# Shaping a nanobody against the type IV secretion protein Rhs

The target is the type IV secretion protein Rhs from Enterobacterales.

Target sequence: MDGNKQSAPAIKEGSLRLITLGEIAMAKRVFGNSIAYNRVWIHCDSYLPFGMQNPDYAMTPNGELWFREKMYRPDFSSITVRTEMKWIFIHELGHVWQHQTGQWVRLRGTFSWAANYTYDLDKKIN

Starting nanobody, numbered sequentially along its chain: QVQLVESGGGLVQAGGSLRLSCVVSGSISSKYVMGWYRQAPGKQRELVAAIRSSGSTLYVDSVKGRFTISKDNAKKTVYLQMNSLKPEDTADYFCNLKQYGPQFQEVWGQGTQVTVSS

Nothing here has been measured: every structure and every effect on binding is a model's prediction.

## Around the target's strands

Problem: What is the expected binding outcome of V33→L relative to the starting nanobody, our initial template?

Solution: Likely comparable. In CDR1, valine and the longer leucine both rest against target L16 and W41. Elsewhere, gains such as a hydrogen bond from binder G101 to target Y47 come with losses such as the one from binder S56 to target L16. The template, meaning the best design so far, keeps V33.

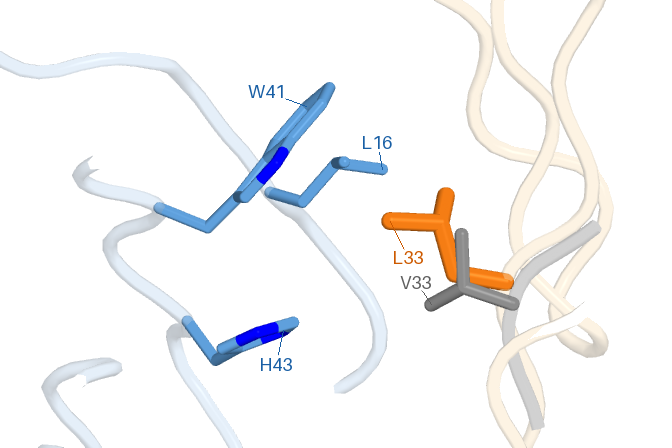
V33→L beside target L16, W41 and H43, with the old side chain gray, the new one orange and target residues blue. Only one of the repeated predictions is pictured each time, with dashes for its possible hydrogen bonds; the description keeps to bonds found in a majority of the models.

Problem: Would the S54→H candidate bind more tightly or more loosely than the template?

Solution: More loosely, the model predicts. S54 in CDR2 nestles against target G14 and hydrogen-bonds to its backbone, whereas histidine only grazes target G14 and D45. Binder R52 and S56 now bond to that glycine, but S56 lets go of target S15 and L16. The ring may be too bulky for so close an approach. S54 stays.

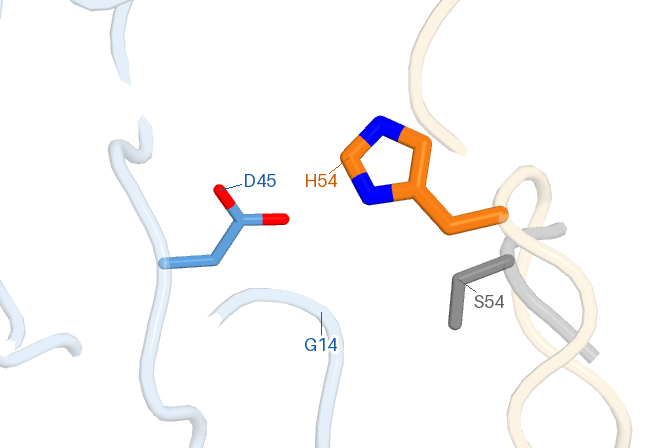
S54→H beside target G14 and D45.

## CDR3 and the surface near target E64

Problem: With L58→Y/Y100→D/G101→S, is binding tightened or loosened?

Solution: Greatly loosened, by the look of the prediction. In the template, L58 lies along target L16, R17 and L18, Y100 hydrogen-bonds to target E64 amid aromatic neighbours, and G101 brushes target Y47. The candidate cannot be placed reliably. An aspartate near target E64 could be repelled, but no single replacement can be blamed, and none is kept.

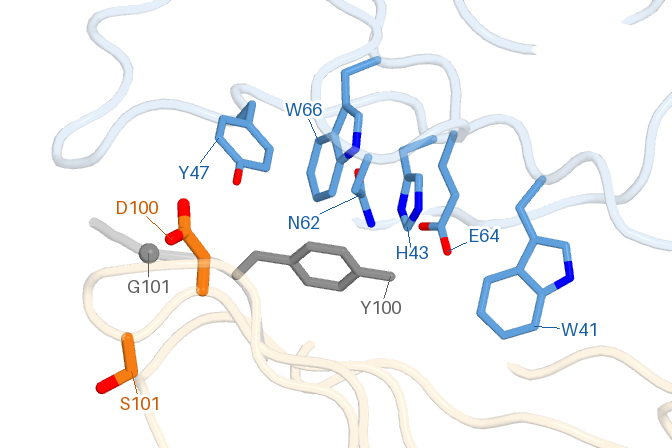
Y100→D/G101→S laid onto the template's pose, near target H43, Y47, E64 and W66.

Problem: Does K98→L tend to improve or spoil binding?

Solution: It is predicted to spoil it badly. K98 in CDR3 leans on target W41 and forms a salt bridge with target E64. With leucine, the model finds no convincing complex. Leucine offers hydrocarbon but no charge, which suggests that the salt bridge matters. K98 stays.

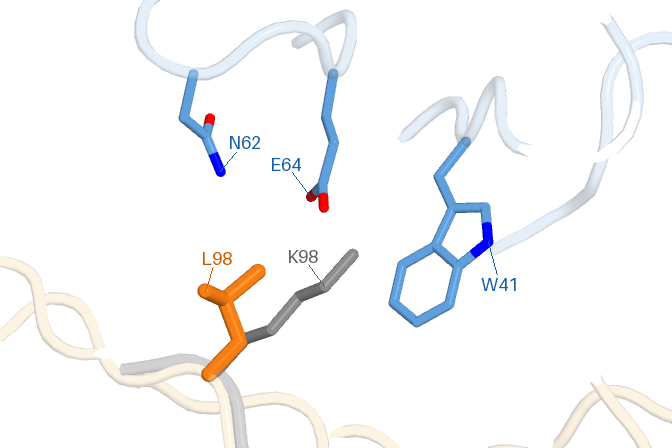
K98→L laid onto the template's pose, near target W41, N62 and E64.

Problem: Does F104→Q help or hurt?

Solution: It hurts predicted binding. F104 in CDR3 rests against target N62, and glutamine keeps that contact while adding a hydrogen bond to it. The broad ring may be worth more than a bond that water could equally supply. The template keeps F104.

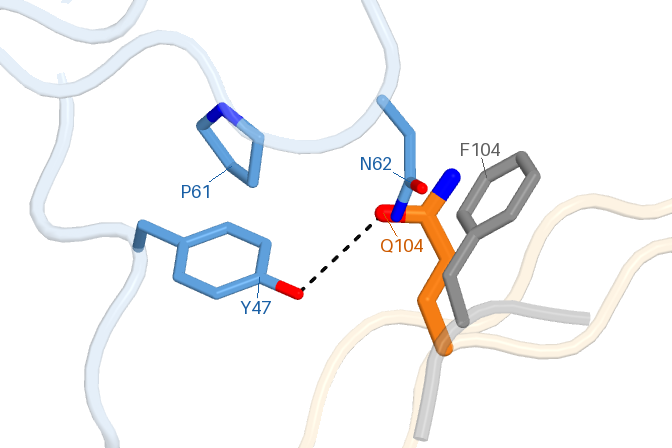
F104→Q beside target Y47, P61 and N62.

## CDR1, CDR2 and their target partners

Problem: Is it true that L58→G would leave binding unaffected?

Solution: Yes, predicted binding is essentially unaffected, but the nanobody sits differently. L58 in CDR2 covers target L16, R17 and L18, while the glycine lies in faint contact with target F50 and M52. Because the pose changes, this does not show that leucine is dispensable in the original one. L58 stays.

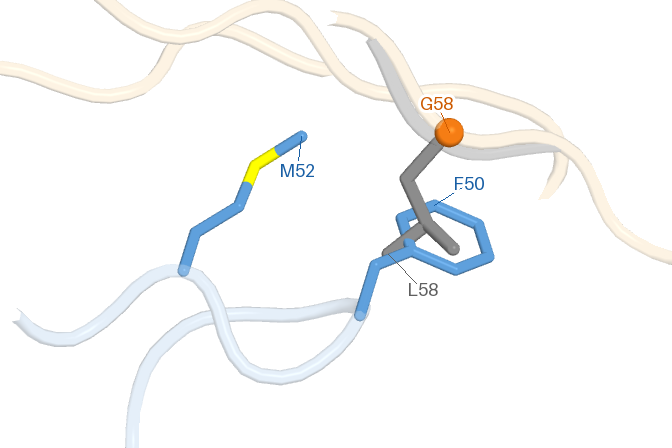
L58→G with the old binder laid onto the new pose, near target F50 and M52.

Problem: What binding outcome should we expect from K31→Y/Y100→D/F104→Y?

Solution: Likely much impaired. The candidate removes the lysine that pairs with target D45 and the tyrosine that bonds to target E64, and adds a hydroxyl to the ring beside target N62. No dependable arrangement emerges. Y100→D is a suspect, having appeared in an earlier steep decline, but it is not tested alone. The template is unchanged.

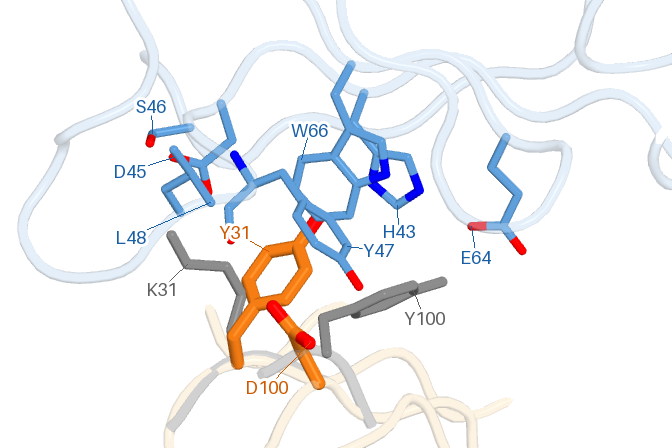
K31→Y/Y100→D laid onto the template's pose, near target D45, S46, E64 and W66.

Problem: Would the K31→N candidate hold the target more tightly or more loosely?

Solution: More tightly, according to the model. K31 in CDR1 forms a salt bridge with target D45, touches target W66 and hydrogen-bonds to the backbone of target S46. Asparagine retains only the backbone bond, so the contacts alone do not explain the gain. Perhaps a short, neutral side chain suffices where binder R52 already pairs with that aspartate. This candidate becomes the template.

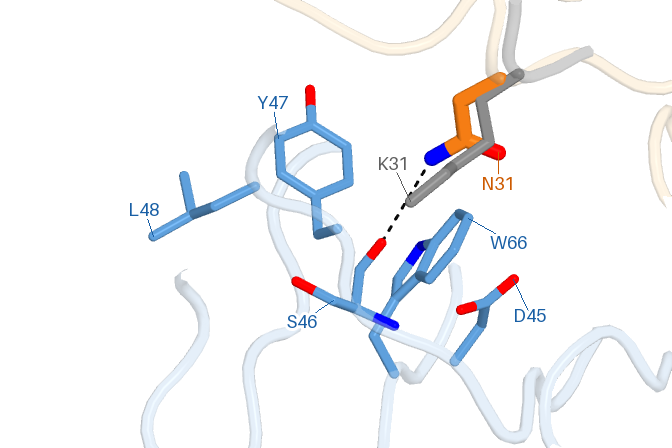
K31→N beside target D45, S46 and W66.

Problem: With S56→T, does binding tighten or loosen?

Solution: It loosens in the prediction. In the current template, S56 of CDR2 only skims target G14, S15 and L16. Threonine presses against target S15 and hydrogen-bonds to the backbone of target G14. These closer contacts do not account for the decline, a reminder that added contact need not be favorable. S56 stays.

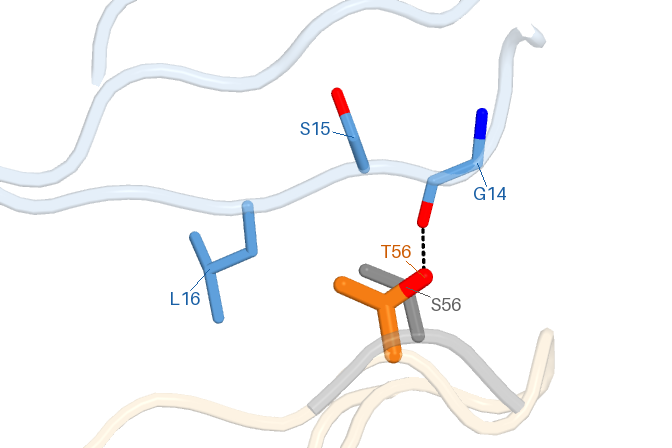
S56→T beside target G14, S15 and L16.

Problem: Is R52→K likely to improve or spoil binding?

Solution: It is predicted to improve it. R52 in CDR2 touches target G14, L16 and W66 and forms a salt bridge with target D45. Lysine keeps the bridge and the glycine contact, gives up target L16 and W66, and gains a hydrogen bond to target H43. Its compact charged tip may fit this polar spot better, although binder N31 loses its bond to target S46. K52 joins N31 in the template.

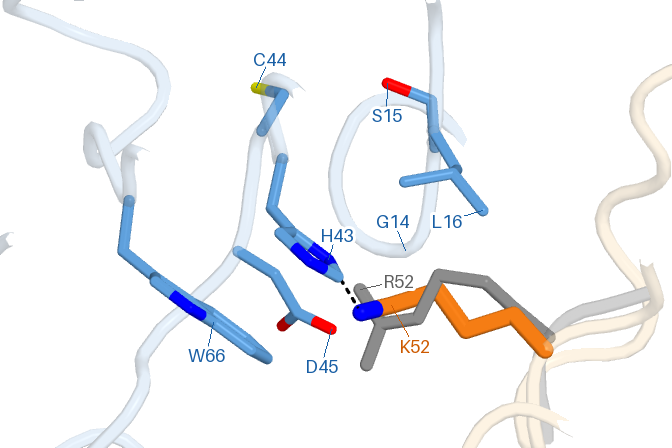
R52→K beside target G14, L16, H43, D45 and W66.

## CDR3 and the target loop around P49

Problem: Does P102→Y/Q103→G/Q105→N help or hurt?

Solution: It helps, by the model's estimate. None of the original CDR3 residues at these positions holds a lasting contact. Now Y102 rests on target P49, G103 brushes target Y47, and N105 remains unengaged. Binder N31 regains its bond to target S46, while binder G101 loses a backbone bond to target Y47. Aromatic rings often stack well on proline, and glycine may let the loop adjust, but the credit cannot be divided. All three replacements enter the template.

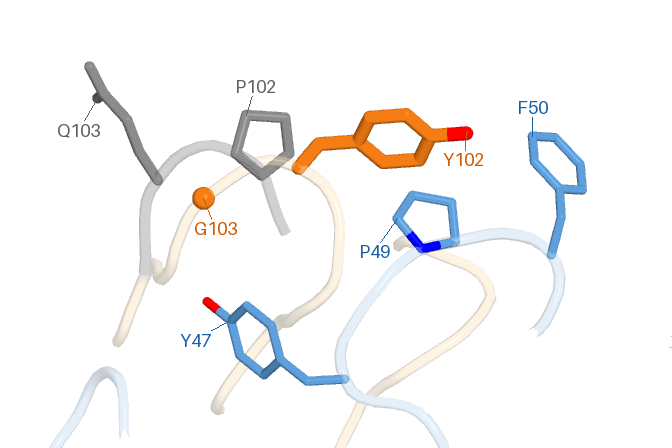
P102→Y/Q103→G beside target Y47, P49 and F50.

Problem: Is it true that Y102→W would make no difference to binding?

Solution: Yes, essentially none is predicted. Tryptophan keeps the tyrosine's contact with target P49 and also reaches target F50. Either aromatic seems to suit this hydrophobic stretch, with no evident reward for the larger one. Y102 stays.

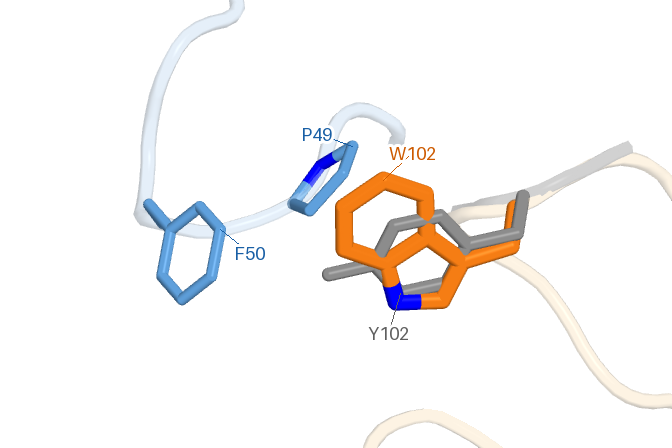
Y102→W beside target P49 and F50.

## Near target H43, D45 and N62

Problem: What is the expected outcome of Y100→W relative to the template?

Solution: Binding is likely to be severely impaired. Y100 in CDR3 fits among target H43, Y47, E64 and W66, hydrogen-bonding to the glutamate. With tryptophan, the model cannot settle on a placement. The larger ring lacks tyrosine's hydroxyl, so shape and hydrogen bonding probably matter here beyond aromatic character. Y100 stays.

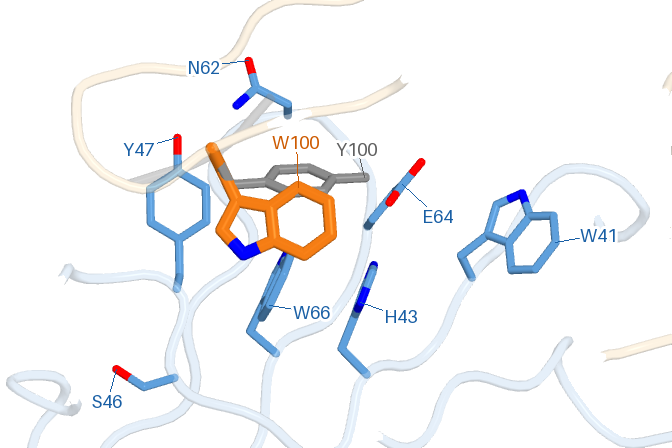
Y100→W among target H43, Y47, E64 and W66.

Problem: Would the K52→L candidate bind more tightly or more loosely?

Solution: Far more loosely, the model predicts, and it offers no trustworthy pose. Leucine can reproduce neither the lysine's salt bridge to target D45 nor its hydrogen bond to target H43. Since both arginine and lysine support a modelled complex, positive charge appears important here. K52 stays.

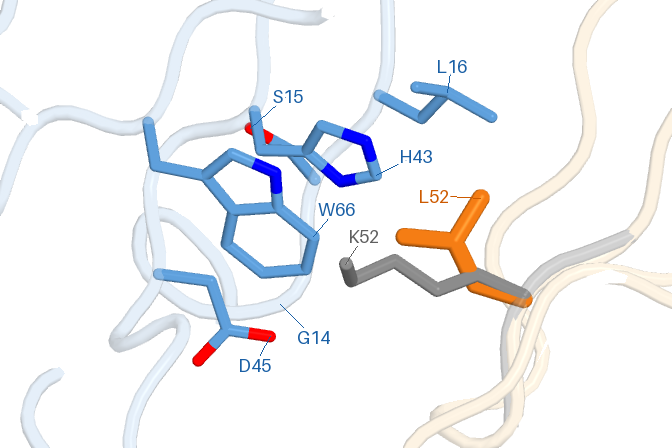
K52→L laid onto the template's pose, near target G14, H43 and D45.

Problem: With F104→V, is the hold on the target tightened or loosened?

Solution: Loosened, as modelled. Valine still meets target N62 and adds contact with target Y47, to which binder G103 also gains a backbone hydrogen bond. Those gains leave the decline unexplained, though together with the glutamine result it suggests a preference for phenylalanine's large, flat ring. F104 stays.

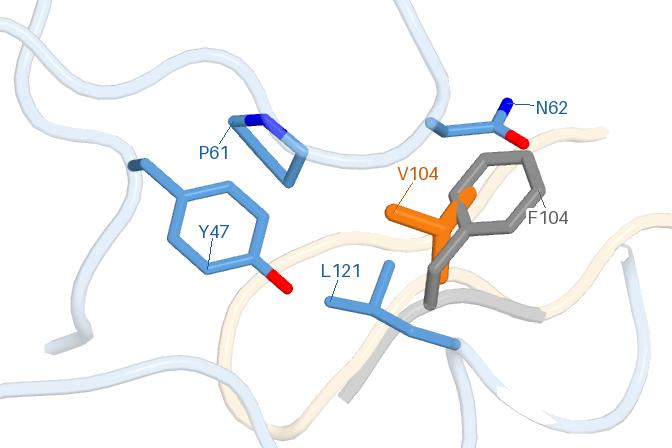
F104→V with the old binder laid onto the new pose, near target Y47, P61 and N62.

## CDR2 along target G14 to L18

Problem: Does K52→I/S54→Q/L58→T tend to improve or spoil binding?

Solution: It is expected to spoil it greatly. The replacements remove the charge facing target D45, enlarge the serine beside target G14 and shorten the side chain covering target L16 to L18. The resulting complex is too uncertain to read contacts from. Any of these changes could contribute, and none is kept.

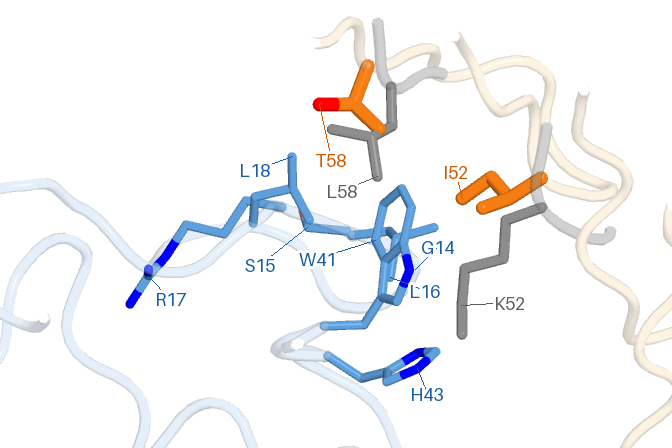
K52→I/L58→T beside target G14, L16, R17, L18 and H43.

Problem: Does L58→T on its own help or hurt?

Solution: It hurts predicted binding a great deal. Threonine trades leucine's packing along target L16, R17 and L18 for a hydrogen bond to the target L16 backbone and contact with target W41. Binder L47 now reaches target L18, while binder K98 leaves target W41. In this pose, a short polar side chain seems a poor substitute for hydrophobic cover; glycine may have escaped that cost through its different pose. L58 stays.

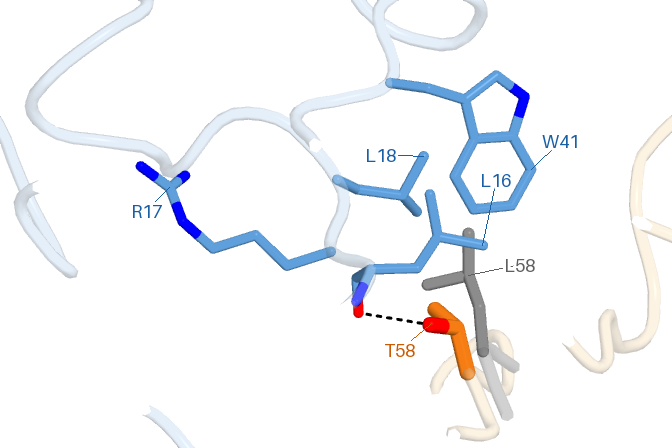
L58→T beside target L16, R17, L18 and W41.

## The whole interface

The best design carries K31→N/R52→K/P102→Y/Q103→G/Q105→N. It is predicted to bind far better than the starting nanobody, and its interface is modelled with confidence.

Its sequence: QVQLVESGGGLVQAGGSLRLSCVVSGSISSNYVMGWYRQAPGKQRELVAAIKSSGSTLYVDSVKGRFTISKDNAKKTVYLQMNSLKPEDTADYFCNLKQYGYGFNEVWGQGTQVTVSS

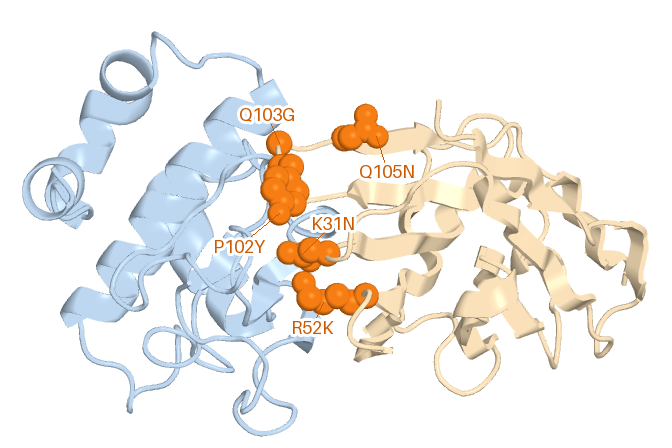
The final complex, with the target pale blue, the binder pale orange and side chains that differ from the start as orange spheres.

The predictions favor a binder anchored by positive charges and a closely fitted tyrosine: K52 paired with target D45, K98 paired with target E64, and Y100 bonded to that same glutamate among the target's aromatic rings. In this pose they also favor leucine at binder position 58, covering target L16 to L18.

Around that core, the model prefers small serines at binder positions 54 and 56 against the target's strand backbone, asparagine at 31 beside target S46, and phenylalanine at 104 on target N62. Binder position 33 accepts valine or leucine. Binder Y102, G103 and N105 are favored as a group, with tryptophan doing about as well at 102 against target P49.

The predictions argue against replacing either anchoring lysine with an aliphatic residue, enlarging binder Y100 or the two serines, placing threonine at 58, or giving up the ring at 104, even when the replacement brings a new hydrogen bond.